User: The target is a DUF3088 domain-containing protein from Caulobacter, and the binder is a 63-residue minibinder.
Target sequence: MAKDTLYLLKPHFEKDGVQRFCPDCAMMEGYLATYPQLRETLEIVRVDYVRPRAVLVERLGEDHQNAPTLILAQVAPDAGPHGEIQSANGLSFLTDARPITRYLAAKHGLAAPL
Starting binder sequence: NNDAIILLRLVREQIERMEREGLENQPVKAAEGDDPDKEYTYDDYLEMYYFVYQYYLQSYYNQ

Backbone model:
């Protein structure tokens, strides 16, 4: 069974001499820790902060390089209410921690964060 | 695990900054990693701290 692919920034990074983090990626790290079984169902790819993020550009194009991004292997019919699922280059994907965790919660029978 | 500890500290520092600056009731932008126009609330960071704390606990209890 093909896996969905979750793209995250590294947990922390330096920007302009300051240690920084991506808030939505931090929520994803915590969600994966809460439901570690998800690690077996997902391909997880961590990327550097600096753009261009080649792995995302190659799959979704230069306009869709944000993290976190979940590229769907197969769209579950009712996973993303109200059109949260986006399309680019023939691929379906979600961005931001809350749409991603709502999708994963629905697909895998887990709780979603608030 | 160094990543979880560092991340927990960074989230806590952001919460403390918002408290010092009186920003508990207004969204702020985080300019890294995602949509630069996306705003986060104080409550978002509190929830994030809870989740990052679970990440820290996982690293402590895992094999």
């Amino acid at each position: 069974m093909a896996k969905d692919t979750l793209y995250l920034l590294k947990p922390h990074f330096e920007k302009d001499g300051v240690q920084r983090f991506c808030p939505d990626c931090a929520m994803m790290e915590g969600y994966l820790a809460t439901y570690p079984q998800l690690r077996e169902t997902l391909e997880i790819v961590r990327v550097d902060y600096v753009r261009p993020r080649a792995v995302l550009v190659e799959r979704l194009g230069e306009d869709h390089q944000n993290a976190p991004t979940l590229i769907l292997a197969q769209v579950a019919p009712d996973a993303g209410p109200h059109g949260e699922i986006q399309s680019a280059n023939g691929l379906s994907f979600l961005t931001d921690a809350r749409p991603i965790t709502r999708y994963l919660a629905a697909k895998h029978g887990l709780a979603a964060p608030l | 695990n160094n990543d979880a500890i560092i991340l927990l500290r960074l989230v806590r520092e952001q919460i403390e900054r918002m408290e010092r600056e009186g920003l508990e009731n207004q969204p702020v932008k985080a300019a890294e990693g995602d949509d630069p126009d996306k705003e986060y609330t104080y409550d978002d960071y509190l929830e994030m701290y809870y989740f990052v704390y679970q990440y820290y606990l996982q690293s402590y209890y895992n094999q």
What does the binding site look like?

Reply: It mixes greasy and charged surface. The target's Phe13, Phe21, Ala26, Met27, Tyr31, Pro113 and Leu114 offer nonpolar or aromatic contacts. Around them lie basic residues (Arg20, Arg39, Arg51, Arg53, Arg98) and two acidic ones, Asp24 and Asp96. The binder covers this with two helices and the loop between them. Every structure and every binding outcome discussed here is a computational prediction, not an experimental measurement. "The parent" means the best-scoring design so far, to which each new mutation is applied.

User: Take the starting design as the parent. What happens with Asp34→Gln in the loop plus Phe51→Tyr on the second helix?

Reply: In the parent, Asp34 only grazes the target near Cys22, Arg51, Asn66 and Ala67, while Phe51 packs against Gly30, Tyr31 and Pro113. The double variant is expected to be a stronger binder, so it becomes the parent. Gln34 now rests on Pro23, and Tyr51 keeps the old contacts and adds Met27. Nearby, the binder's Asp35 gains salt bridges with Arg51 and Arg53. Tyrosine probably works here because it preserves the aromatic ring, but the two mutations can't be credited separately.

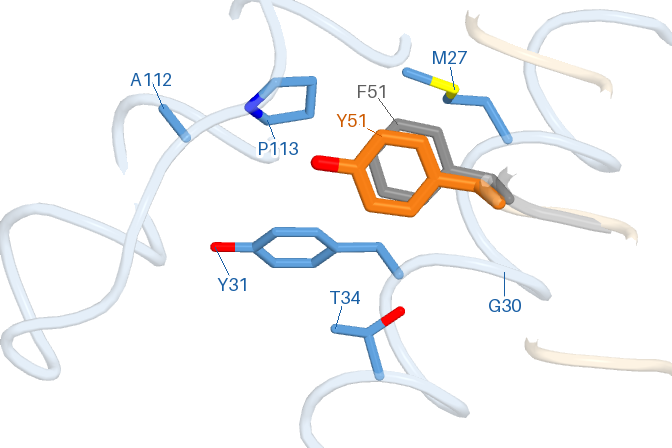
Phe51→Tyr, with the old side chain in gray, the new one in orange and target residues including Met27, Gly30, Tyr31 and Pro113 in blue. Here and below, any dashes link polar atoms that lie close in one sampled model; a bond that most other predictions lack is treated as absent in the text.

User: Now Glu32→Asp, a loop mutation that keeps the charge and shortens the side chain by one carbon. What does it do?

Reply: In the parent, Glu32 makes only slight contact with the target's Arg20. The calculation strongly favors the variant, which becomes the parent. Asp32 packs against Cys22, and its backbone hydrogen-bonds to Tyr49. The loop shifts its partners too: the Gln34 side chain gains hydrogen bonds to Arg53 and to the backbone of Ala67, while Asp35 gives up its arginine contacts. Since the charge is unchanged, the shorter side chain may simply let the loop settle better.

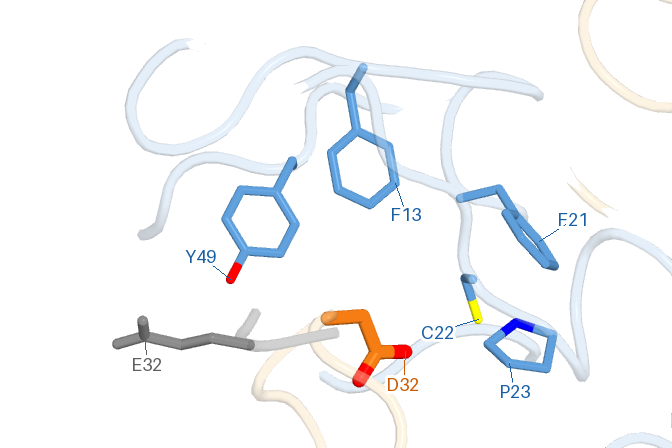
Glu32→Asp, with the old binder laid onto the new pose, near target residues Phe13, Phe21, Cys22, Pro23 and Tyr49.

User: What about Leu7→Val on the first helix together with Tyr55→Trp on the second?

Reply: Leu7 packs on Pro11, Phe21 and Ala26, and Tyr55 on Glu29. By the score, the variant is superior, and it is carried forward as the parent. Val7 retains only Pro11, whereas Trp55 reaches Pro11, Glu29 and Ala33. The larger aromatic surface of tryptophan is a plausible source of the gain, though the pair was not split, so valine's share is unknown.

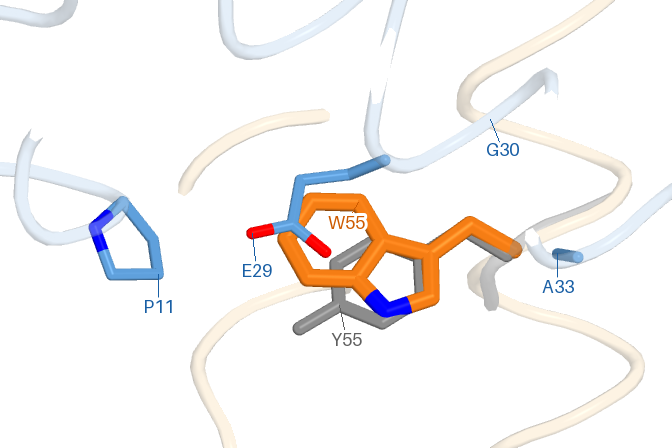
Tyr55→Trp beside target residues Pro11, Glu29, Gly30 and Ala33.

User: Glu47 on the second helix sits near greasy residues. What does Glu47→Phe do?

Reply: Glu47 does several jobs: it packs on Met27, Pro113 and Leu114, forms a salt bridge with Arg98, and hydrogen-bonds through its side chain to the backbone of Leu114. Predicted affinity is lower for the phenylalanine variant, so the parent stays. Phe47 still packs on Pro113 and Leu114 but loses both polar interactions. A nonpolar ring likely can't make up for the missing negative charge beside Arg98.

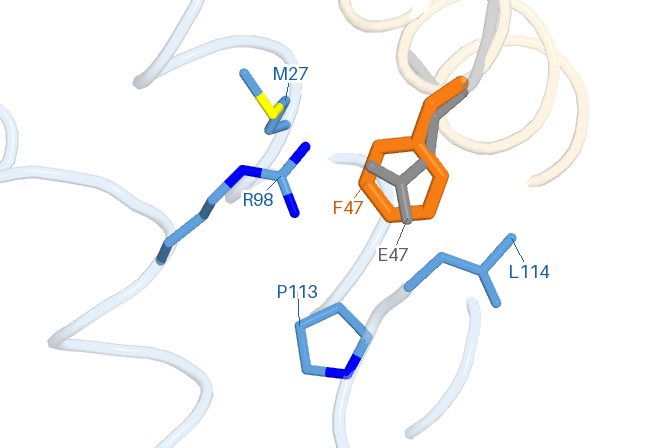
Glu47→Phe near target residues Met27, Arg98, Pro113 and Leu114.

User: Would a smaller greasy residue behave differently there? Consider Glu47→Ile with Asp32→Gln.

Reply: The parent's Glu47 has the contacts just described, and Asp32 has its Cys22 packing and backbone hydrogen bond to Tyr49. This variant is expected to be a weaker binder, and the parent is kept. Ile47 touches Met27 and Leu114 without any polar bond. Gln32 packs more widely, on Phe13, Arg20, Phe21 and Cys22, but the Tyr49 bond is gone. Loss of the charge at 47 probably contributes, as with phenylalanine; the effect of Gln32 can't be separated.

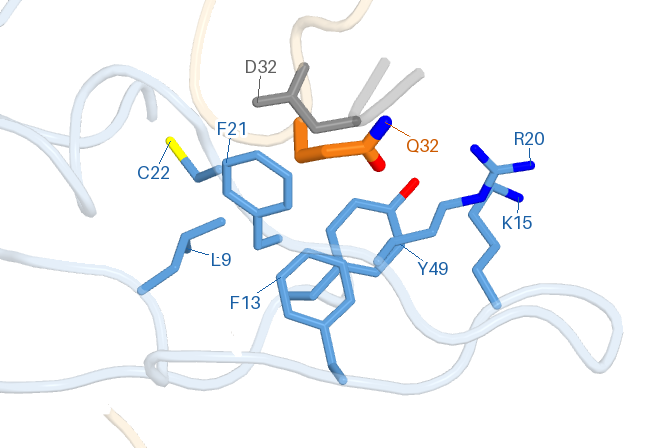
Asp32→Gln among target residues including Phe13, Arg20, Phe21, Cys22 and Tyr49.

User: Turn to the loop's Lys38. How does Lys38→His fare?

Reply: Lys38 forms salt bridges with two target acids, Asp24 and Asp96. The modelled interface deteriorates with histidine, leaving the parent in place. His38 comes only marginally near Asp24, and elsewhere Gln34 loses its hydrogen bond to Arg53. Histidine is shorter than lysine and largely uncharged at neutral pH, so it is probably a poor substitute between two acids.

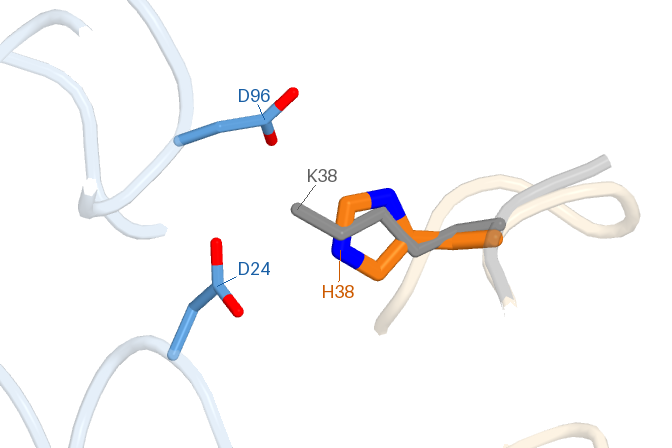
Lys38→His near target residues Asp24 and Asp96.

User: Next, a charge reversal, Glu47→Arg, combined with Tyr45→Met on the same helix?

Reply: Tyr45 packs on Pro23, and Glu47 holds Arg98 and Leu114 as before. The calculation strongly disfavors this variant, and the parent remains. Met45 has no steady contact with the target. Arg47 still packs on Leu114 and bonds to its backbone, but now sits close to Arg98. Repulsion between two positive charges is a likely part of the loss; how much belongs to Met45 is unclear.

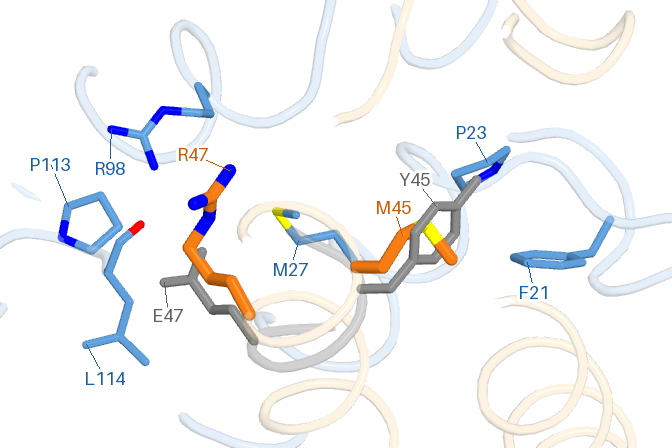
Glu47→Arg and Tyr45→Met near target residues including Pro23, Arg98, Pro113 and Leu114.

User: How about two loop mutations, Asp32→Leu and Tyr40→Asp?

Reply: Asp32 contributes its Cys22 and Tyr49 contacts; Tyr40 packs on Pro23 and Asp24 and hydrogen-bonds to Asp24. Predicted affinity is much lower, so the parent is retained. Leu32 finds plenty to pack on, namely Phe13, Lys15, Arg20 and Tyr49, yet Asp40 ends up near the target's Asp24. That pairing of like charges may well hurt, although the variant doesn't isolate it from the leucine.

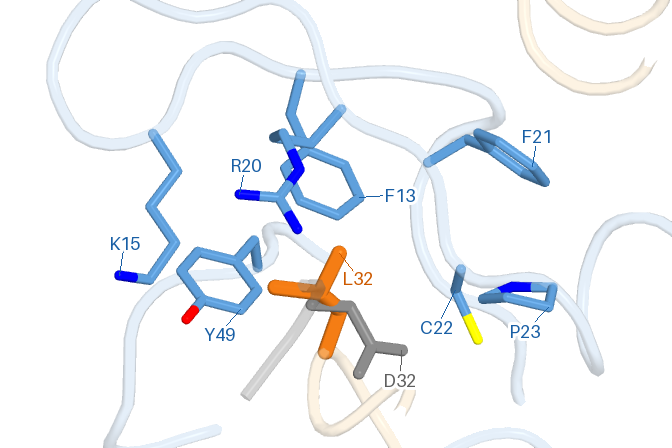
Asp32→Leu among target residues including Phe13, Lys15, Arg20, Cys22 and Tyr49.

User: What if the negative charge moves along the second helix, with Asp44→Asn and Gln58→Asp?

Reply: Asp44 makes a salt bridge with Arg98, while Gln58 packs on Ala33 and hydrogen-bonds to Arg39. The score puts this variant about level with the parent, which is therefore kept. Asn44 hardly meets Arg98, but Asp58 stays on Ala33 and gains a salt bridge with Arg39. One charge pair lost and another gained could roughly cancel.

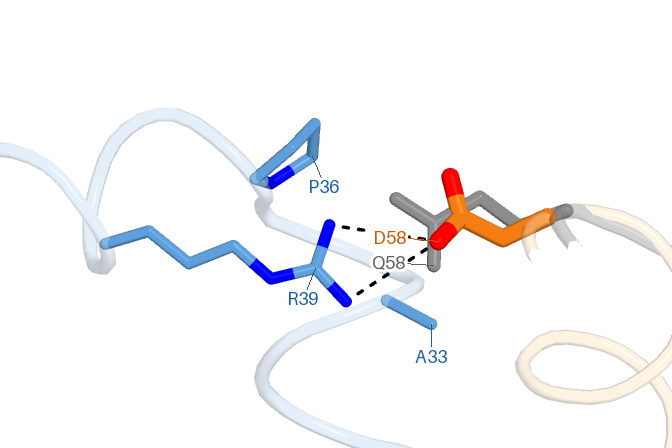
Gln58→Asp near target residues Ala33, Pro36 and Arg39.

User: Suppose the positive charge moves within the loop instead: Lys38→Asp with Tyr40→Arg?

Reply: Here Lys38 bridges Asp24 and Asp96, and Tyr40 contacts Pro23 and Asp24. The variant is inferior by the score, and the parent stands. Arg40 does form a salt bridge with Asp24 and packs on Pro23, but Asp38 makes no lasting contact. The new bridge apparently doesn't repay the loss of lysine's two, perhaps because position 38 now carries the wrong charge for its acidic surroundings.

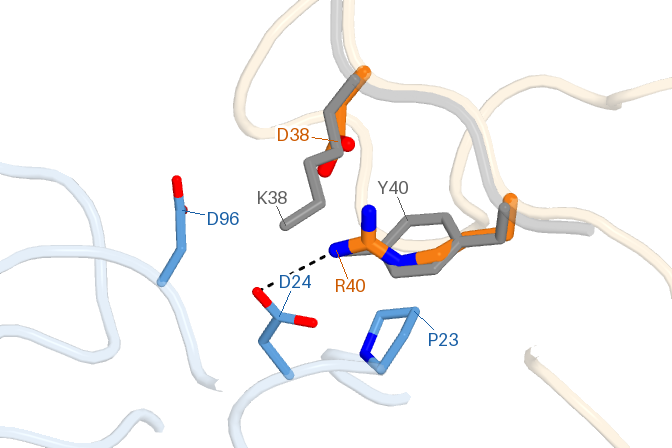
Tyr40→Arg and Lys38→Asp near target residues Pro23, Asp24 and Asp96.

User: What if Asp32 goes back to glutamate, alongside Arg9→Gln on the first helix?

Reply: Arg9 hydrogen-bonds to the target's Gln19, and Asp32 has its usual Cys22 and Tyr49 partners. This variant is expected to be a weaker binder, so the parent is unchanged. Gln9 has no steady contact, and Glu32 packs on Lys15 instead. Gln34 also loses its links to Leu9 and Arg53. The result agrees with the earlier gain from shortening Glu32, but the shorter, uncharged Gln9 may share the blame.

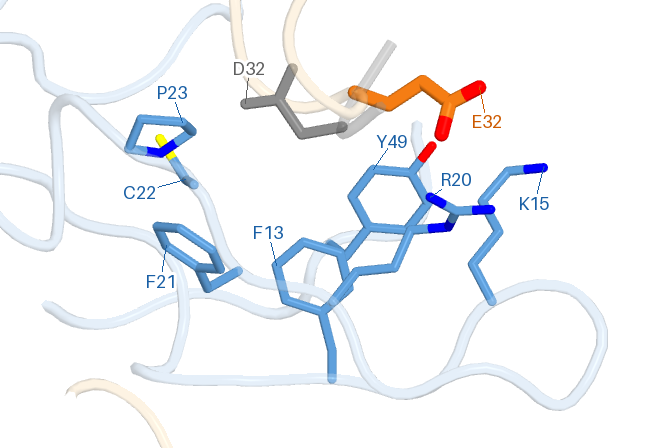
Asp32→Glu among target residues including Lys15, Arg20, Cys22 and Tyr49.

User: Gln34 lies near two target arginines. What does Gln34→Asp do?

Reply: Gln34 already packs on Leu9 and Asn66. Its side chain hydrogen-bonds to Arg53 and the backbone of Ala67, and its own backbone bonds to Asn66. The aspartate variant is disfavored by the calculation, and the parent holds. Asp34 does gain salt bridges with Arg51 and Arg53, but its backbone bond to Asn66 disappears, and neighboring Asp32 loses both Cys22 and Tyr49. The new bridges may cost more in loop placement than they return.

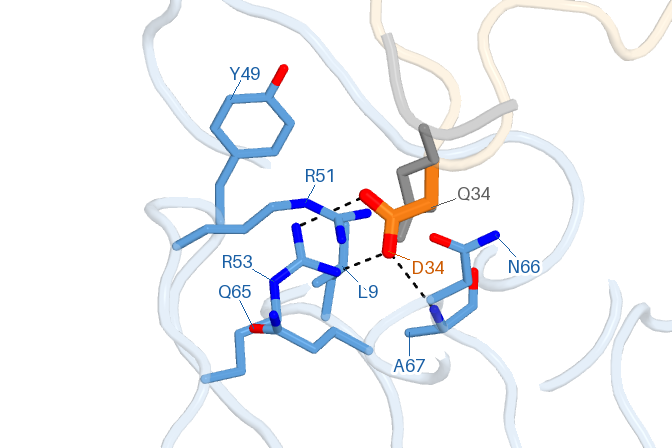
Gln34→Asp near target residues including Leu9, Arg51, Arg53, Asn66 and Ala67.

User: Does the same Gln34→Asp behave differently with Val7→Leu added?

Reply: Val7 packs on Pro11, and Gln34 has the network just described. The modelled interface deteriorates sharply, a larger drop than for Gln34→Asp alone, and the parent is kept. Leu7 trades Pro11 for Phe21 and Ala26, while Asp34 again forms its arginine bridges. The comparison hints that leucine is unwelcome at 7 in this context, but the contacts don't clearly say why.

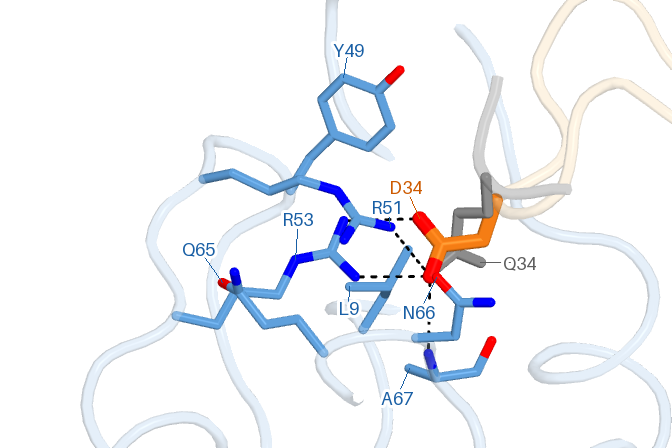
Gln34→Asp, in the variant that also carries Val7→Leu, near target residues including Arg51, Arg53, Asn66 and Ala67.

User: And Lys38→His again, now with Tyr51→His?

Reply: Lys38 pairs with Asp24 and Asp96; Tyr51 packs broadly on Met27, Gly30, Tyr31, Thr34 and Pro113. Predicted affinity is far lower, so the parent survives. His38 packs on Asp96, but His51 keeps only Pro113. Lys38→His alone does less damage in the predictions, which suggests that the smaller, more polar ring at 51 adds to the loss.

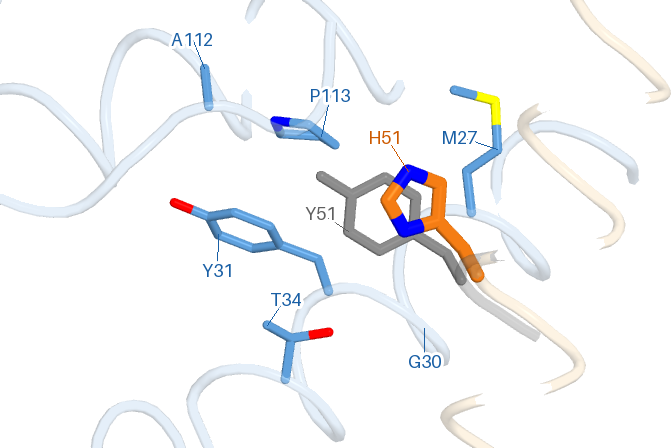
Tyr51→His near target residues including Met27, Gly30, Tyr31, Thr34 and Pro113.

User: How does Glu47→Arg fare when Met48→Tyr comes with it?

Reply: Glu47 has its Arg98 bridge and Leu114 bond, and Met48 packs on Phe21, Pro23, Ala26 and Met27. The variant is inferior by the score, and the parent is retained. Tyr48 gains a hydrogen bond to Asp24 but drops Phe21 and Ala26. Arg47 still reaches Met27 and Leu114, again close to Arg98. The like charges offer a likely reason, though Tyr48 could contribute.

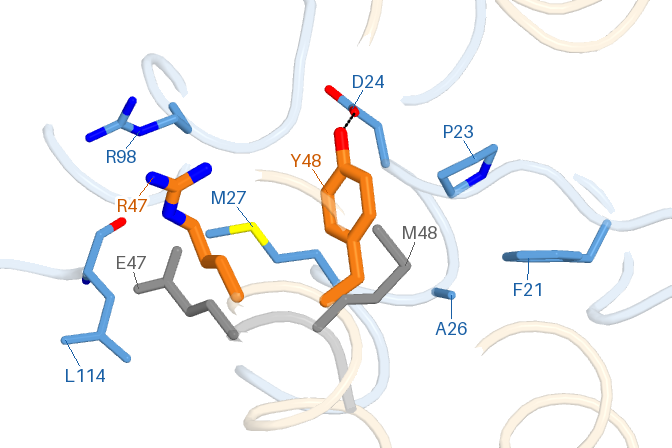
Glu47→Arg and Met48→Tyr near target residues including Phe21, Asp24, Met27, Arg98 and Leu114.

User: What about Met48→Phe with Tyr51→Asn?

Reply: Met48 touches the same four residues, and Tyr51 has its broad packing. The calculation strongly disfavors this variant, so the parent is still the one to keep. Phe48 retains Pro23 and Met27 only, and Asn51 has just faint contact with Met27 and Gly30. Replacing a large aromatic with a small polar side chain probably removes much of the packing, but the two mutations remain entangled.

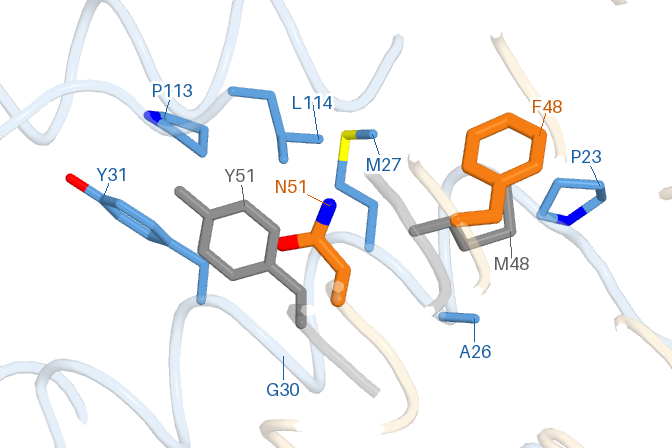
Tyr51→Asn and Met48→Phe near target residues including Pro23, Ala26, Met27, Tyr31 and Pro113.

User: Which design finishes as the overall best?

Reply: It is the parent set by Leu7→Val with Tyr55→Trp, which also carries Asp34→Gln, Phe51→Tyr and Glu32→Asp. It is predicted to bind far better than the starting design, and the model is confident in its pose.
Final binder sequence: NNDAIIVLRLVREQIERMEREGLENQPVKAADGQDPDKEYTYDDYLEMYYYVYQWYLQSYYNQ

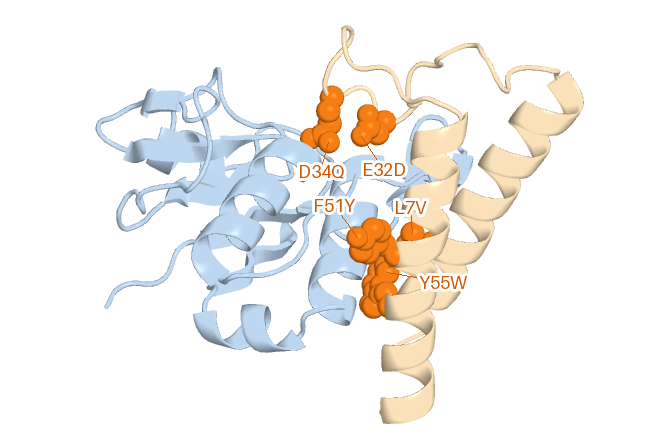
The whole final complex, with the target in pale blue, the binder in pale orange and the side chains that differ from the start as orange spheres.

User: So what does this target want from a binder?

Reply: The predictions favor a second helix that combines packing with well-placed charge. Position 47 wants a negative side chain that can meet Arg98 and the Leu114 backbone; phenylalanine alone scores worse, and isoleucine and arginine fail in pairs. Position 51 favors a large aromatic such as tyrosine, with histidine and asparagine best avoided, though both were tested only in combinations. Methionine at 48 and tryptophan at 55 look suitable for packing, with the same caveat.

In the loop, position 38 calls for lysine between Asp24 and Asp96, since histidine alone scores worse. Position 32 prefers aspartate to the longer glutamate, and extra packing by glutamine or leucine brings no gain in the pairs tried. Position 34 favors glutamine over aspartate, even beside arginines. Tyrosine at 40 seems a good match for Pro23 and Asp24, while an acid there risks repulsion.

Elsewhere, the evidence is thinner. Arg9 and Tyr45 have useful contacts but were changed only alongside other residues, and valine at 7 has only indirect support. Positions 44 and 58 tolerate their joint charge swap. The broad lesson is that a new contact, even a salt bridge, is not enough if it costs the contacts around it.